Our target is a polymerase nucleotidyl transferase domain-containing protein: MNLPSHLTPSERNSLEQALREVTARFPEEIRFMALFGSKARGDFGPDSDIDLLIIREGDDWQTRHAIRDPIYDANIEYTVMISPWVIGWERFQRLLSWQPGLFATLCRDAIELWRRPGTDSPLGLPESATTA

We start from this helical minibinder of 92 residues: DARKRRLERLADRAGRKAERLAAERRRRAERGEANEEDSEKLEDTIDEFAKVIRYFKRLYGGEANRYIRLLLKLLAEADSDTAEDMKALVFG

Let's walk across the site. The target's W61, R64, H65, R68, D69, Y72, D73, N75 and I76 form a helical face, with its R91 near R64. Alongside, the target's loops present T79 and M81 and the acidic D47 and D49, and a strand supplies S83. The binder lays its second helix along the helical face and its first against the loops. Every structure and every effect on binding here comes from prediction, and none from measurement.

Replacements are always in the binder, and we compare each mutant with the parent sequence, meaning the best design so far.

We begin with E43L/Y55A, in whose presence predicted binding appears unaffected. In the second helix, E43 hydrogen-bonds to and rests against the target's W61, whereas leucine finds no steady partner. Further along, alanine still reaches the target's I76, as tyrosine does. Neither original side chain seems essential, but we keep the parent sequence.

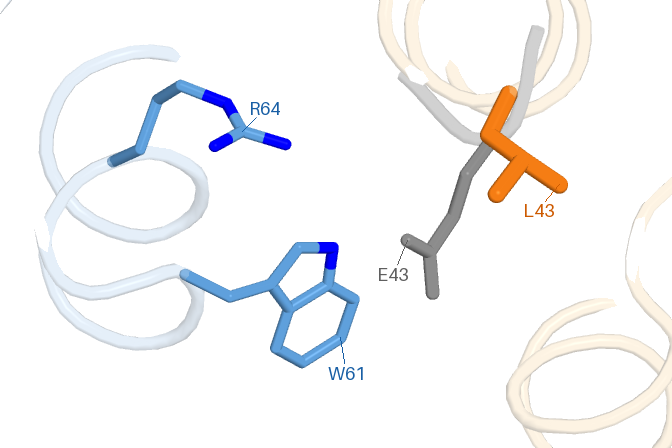
Here is E43L near the target's W61 and R64, with the old side chain gray, the new one orange and target residues blue. These views use one predicted model apiece and draw its polar contacts as dashes; the text counts only contacts that most of the models share.

Following D47I/D81L, predicted binding is enhanced. Binder position 47, in the second helix, trades a hydrogen bond to the target's H65 for nonpolar packing against it, and the binder's D44 now hydrogen-bonds to and touches that histidine. Position 81, in the fourth helix, has no steady target contact either way. The isoleucine is the likelier contributor, though we can't separate the two. Both go into the new parent sequence.

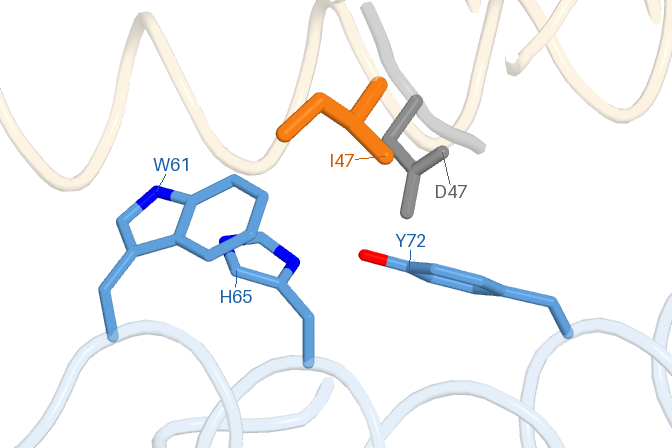
We see D47I with the target's W61, H65 and Y72.

In the K17R/V52A mutant, modelled recognition of the target is far poorer than in the parent sequence. From the first helix, K17 forms a salt bridge with the target's D49 and a hydrogen bond to its S83; arginine keeps only the bridge. Shrinking V52 removes contact with the target's I76, and the binder's L7 leaves the target's T79. Any of these losses could matter, and we carry neither replacement forward.

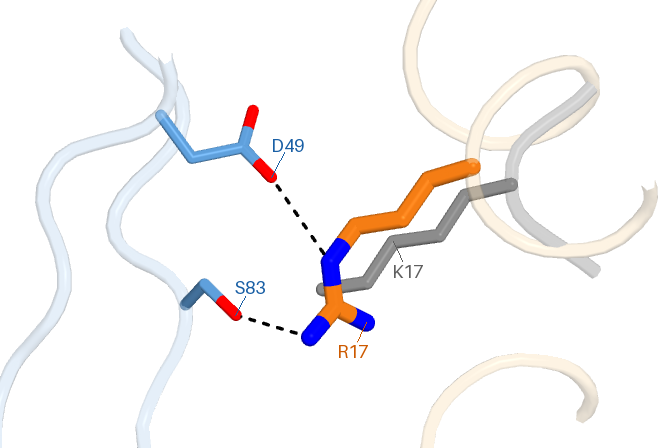
This is K17R beside the target's D49 and S83.

According to the prediction, E36D/E40K appears to compromise binding. Position 36 has no lasting partner before or after. E40, early in the second helix, pairs with the target's R64 and R91, while lysine brings a positive charge close to R91. Repulsion is a reasonable inference, and the parent sequence stands.

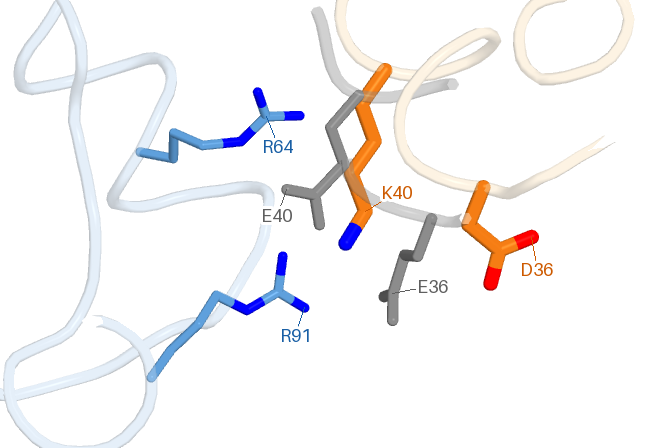
E40K and E36D appear with the target's R64 and R91.

What L10Y/K51Y does, basically, is reduce predicted binding sharply. In the first helix, tyrosine keeps L10's contacts with the target's I76 and M81 and adds its N75. In the second, Y51 gives up lysine's salt bridge to the target's D69, although it touches D69, Y72 and I76 and hydrogen-bonds to D73. Meanwhile the binder's L7, E43 and E48 all lose contacts, so the bulky rings may be unsettling the surrounding fit.

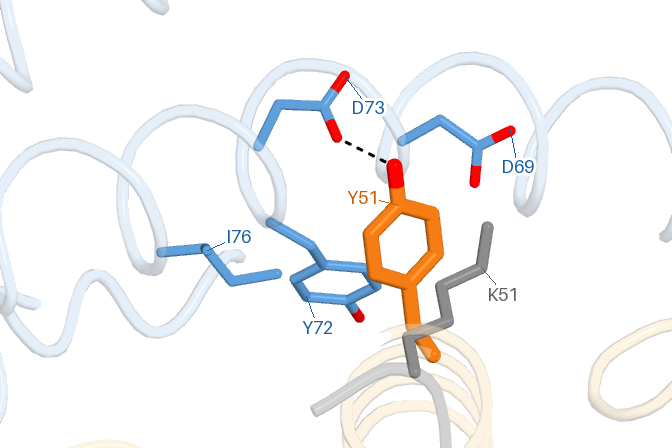
Here K51Y sits among the target's D69, Y72, D73 and I76.

In the presence of L10I/R13Y, computed binding appears greatly diminished. The binder's R13 does several jobs: it bridges to the target's D49, hydrogen-bonds to the backbone of its D47 and lies against its M81. Tyrosine only grazes D49. Position 10 also shifts from the target's I76 and M81 to T79, so both replacements may loosen the first helix's hold.

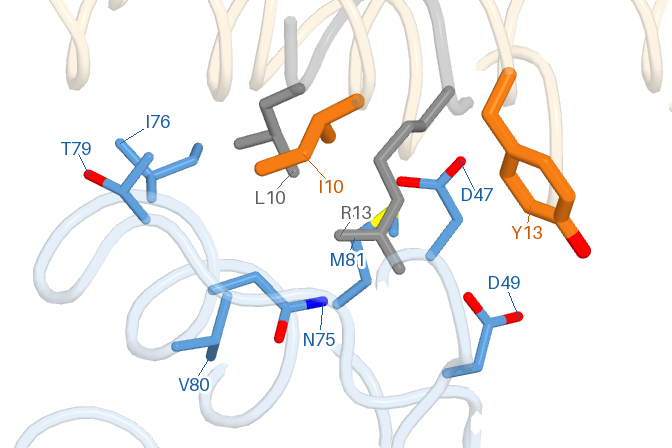
L10I and R13Y are drawn with the target's D47, D49, N75, I76, T79, V80 and M81.

Following L10E/E36M, predicted binding is much reduced. The binder can't be placed reliably, so we have no new contacts to read. In the parent sequence, E36 has no steady partner and L10 sits against the target's I76 and M81. A carboxylate would plausibly be costly in such nonpolar surroundings.

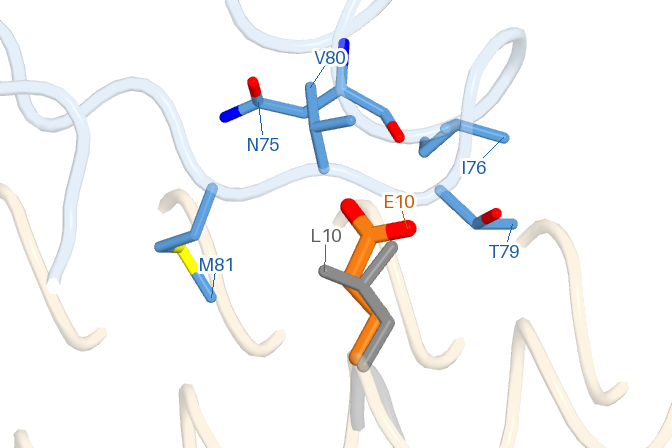
L10E is laid onto the earlier design's pose, beside the target's N75, I76, T79, V80 and M81.

In the E43D/K51W mutant, predicted recognition is far poorer than in the parent sequence. Again there is no trustworthy pose. Beforehand, E43 engages the target's W61 and R64, and K51 bridges to its D69 and leans on its Y72. Since leucine is tolerated at binder position 43, I suspect the exchange of a flexible, positive lysine for a large ring.

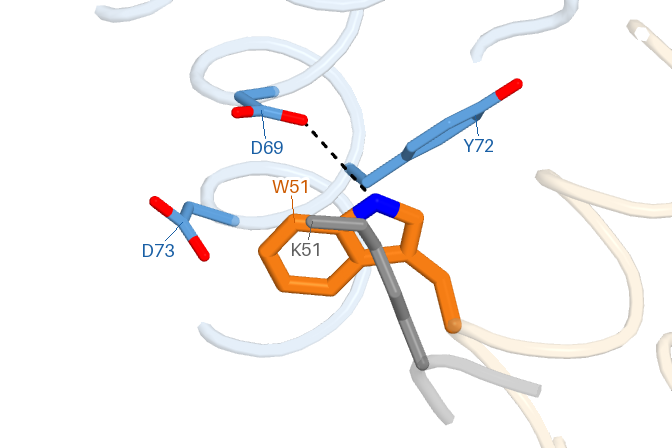
This view shows K51W with the target's D69, Y72 and D73.

By the computation, E40V/E43R appears to be neutral. Valine just brushes the target's R64, arginine rests on its W61, and the glutamates' salt bridges are gone. The binder's D44 also lets go of the target's H65. The contacts don't explain why this costs so little, but these acids look dispensable. We stay with the parent sequence.

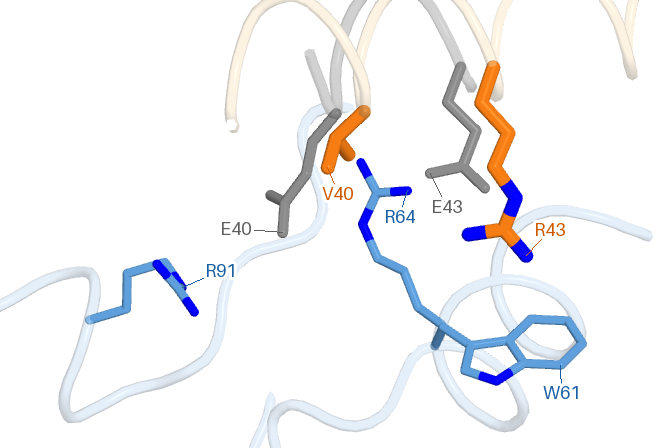
We see E43R and E40V near the target's W61, R64 and R91.

What R13L/E36W does is reduce expected binding. Leucine touches the target's D47 but cannot supply arginine's backbone hydrogen bond or its bridge to the target's D49, and W36 finds no regular partner. The binder's R9 picks up a salt bridge to the target's D47, while the binder's D44 stops packing against the target's H65. Apparently a nearby arginine can't make up the losses.

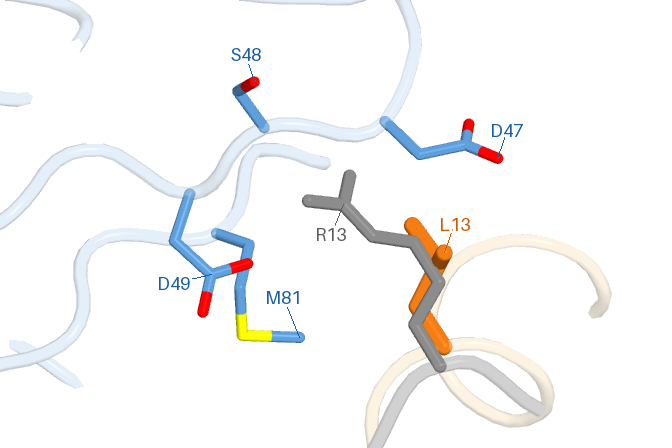
Here is R13L with the target's D47, S48, D49 and M81.

In the presence of E40D/Y55Q, modelled binding appears strongly diminished. The shorter acid holds the target's R64 but no longer reaches R91, glutamine scarcely meets the target's I76, and the binder's L7 comes off the target's T79. Yet valine at 40 and alanine at 55 are tolerated in other mutants, so these contacts don't readily explain so large a drop.

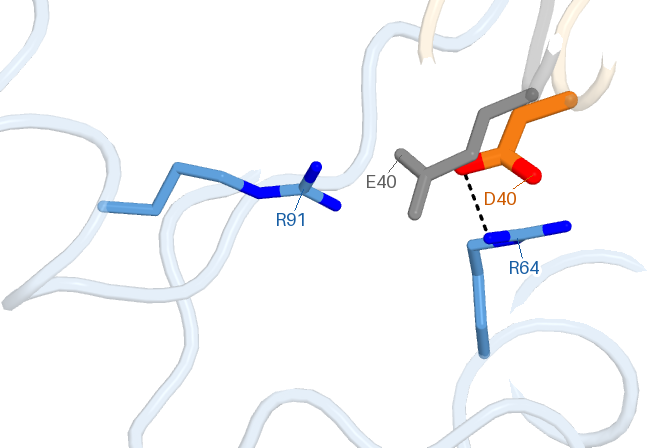
E40D is shown beside the target's R64 and R91.

Following E19Q/E48L, predicted binding is enhanced. Position 19, in the first helix, makes no steady target contact in either form. At 48, leucine gives up a hydrogen bond to the target's N75, keeps its Y72 and gains its M81. Next door, the binder's I47 now packs against the target's R68 and Y72, although the binder's D44 loses the target's H65. A nonpolar pair probably suits this aromatic and methionine surface. We take both replacements into the parent sequence, without knowing their separate shares.

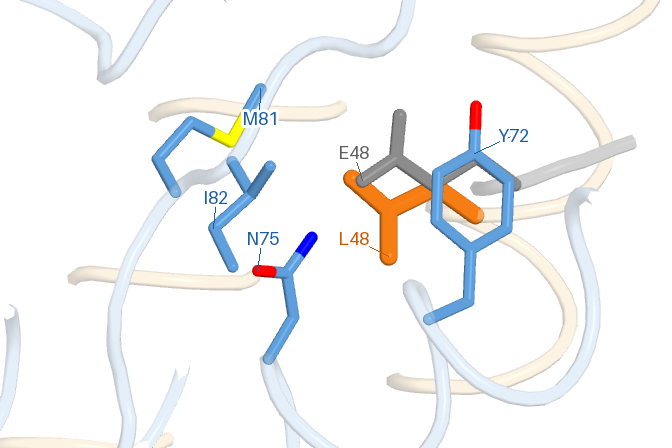
This is E48L among the target's Y72, N75, M81 and I82.

In the L7I/A11L mutant, computed recognition is about equal to that of the parent sequence. Isoleucine touches the target's T79 as leucine does, and position 11 stays out of steady contact. The binder's R3 gains hydrogen bonds to the target's backbone at I76 and E77, while the binder's I47 loses the target's R68. These shifts may cancel, and we adopt neither replacement.

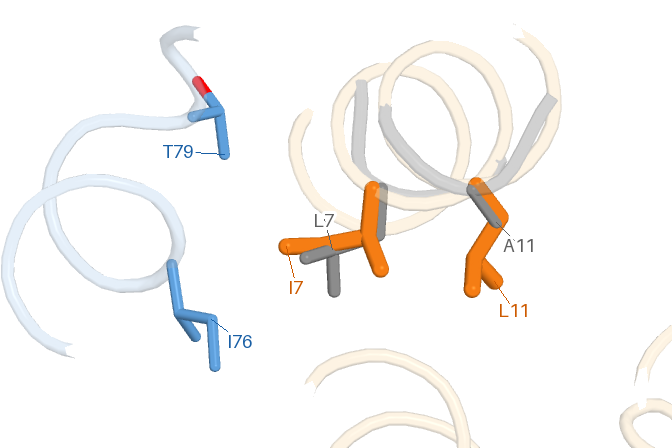
L7I and A11L appear with the target's I76 and T79.

According to the prediction, R13S/K17Y appears to compromise binding severely. No dependable pose emerges. In the parent sequence, R13 and K17 both pair with the target's D49 and lie on its M81, with hydrogen bonds to its loop backbone and S83, respectively. Removing both positive charges presumably leaves that acidic loop without its partners.

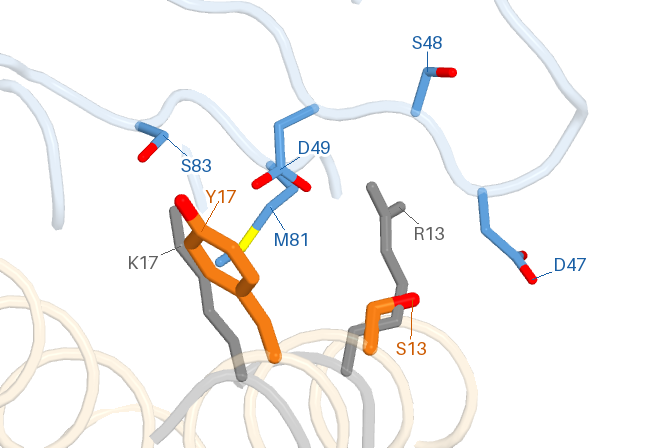
We see K17Y and R13S with the target's D47, S48, D49, M81 and S83.

What L7I/E40Q does, basically, is leave predicted binding as it is. Glutamine still lies against the target's R64 and hydrogen-bonds to its R91, again suggesting that position 40 needs no charge. I7 keeps the target's T79, and the binder's R3 and I47 shift as they do in L7I/A11L. The parent sequence is unchanged.

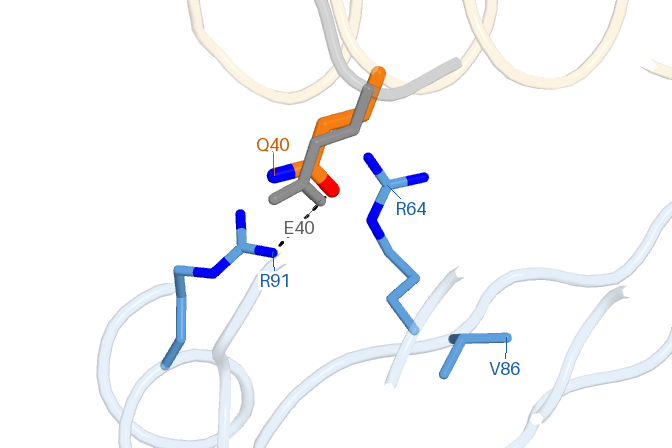
Here is E40Q near the target's R64, V86 and R91.

In the presence of K17S/L48V, expected binding appears much diminished. The binder's placement is too uncertain to describe. Serine cannot reproduce lysine's salt bridge to the target's D49, and valine may be too short to span the target's Y72 and M81 as leucine does. Either could be responsible.

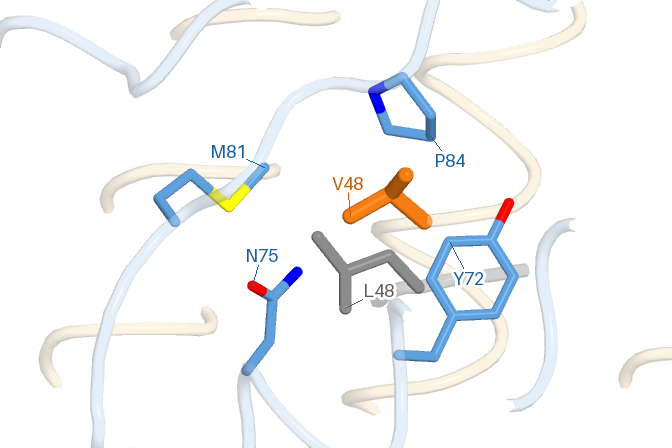
L48V is drawn with the target's Y72, N75, M81 and P84.

Following R13V/I47V, predicted binding is reduced. V13 only skims the target's M81, with none of arginine's polar links to the acidic loop. V47 keeps the target's Y72 but touches its H65 in place of R68. Every mutant lacking R13 fares worse, which points to that loss, though none tests it alone.

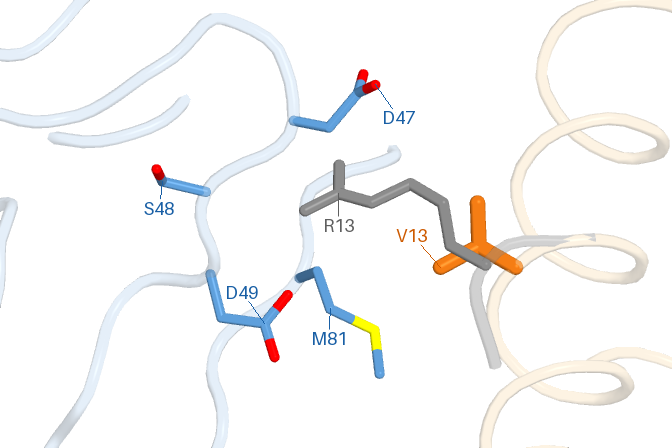
This view shows R13V beside the target's D47, S48, D49 and M81.

So the best design carries E19Q/D47I/E48L/D81L, and it is predicted to bind far better than the start, with a confidently modelled interface: DARKRRLERLADRAGRKAQRLAAERRRRAERGEANEEDSEKLEDTIILFAKVIRYFKRLYGGEANRYIRLLLKLLAEADSLTAEDMKALVFG

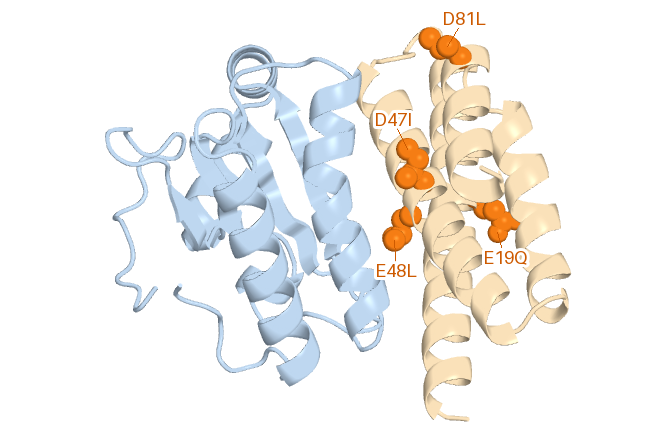
In the whole final complex, the target is pale blue, the binder pale orange, and side chains that differ from the start are orange spheres.

What does this target want from a binder? Bearing in mind that the replacements come in pairs, the predictions favor long, positive side chains facing the target's D49 loop, specifically arginine at binder position 13 and lysine at 17. They favor a nonpolar center, the binder's I47 and L48, over the target's R68, Y72 and M81. Around that center, the binder keeps D44 against the target's R64 and R68, K51 by its Y72 and D73, and V52 on its I76. Leucine remains the preferred choice at binder position 10, although it has no steady target contact in the final complex.

There is more freedom at binder positions 7, 40 and 43, where several replacements leave predicted binding about level. What the predictions discourage is removing the positive charges at 13 and 17, putting an aromatic ring at 51, placing a charge or a ring at 10, shrinking the nonpolar center, or pointing a lysine from position 40 at the target's R91.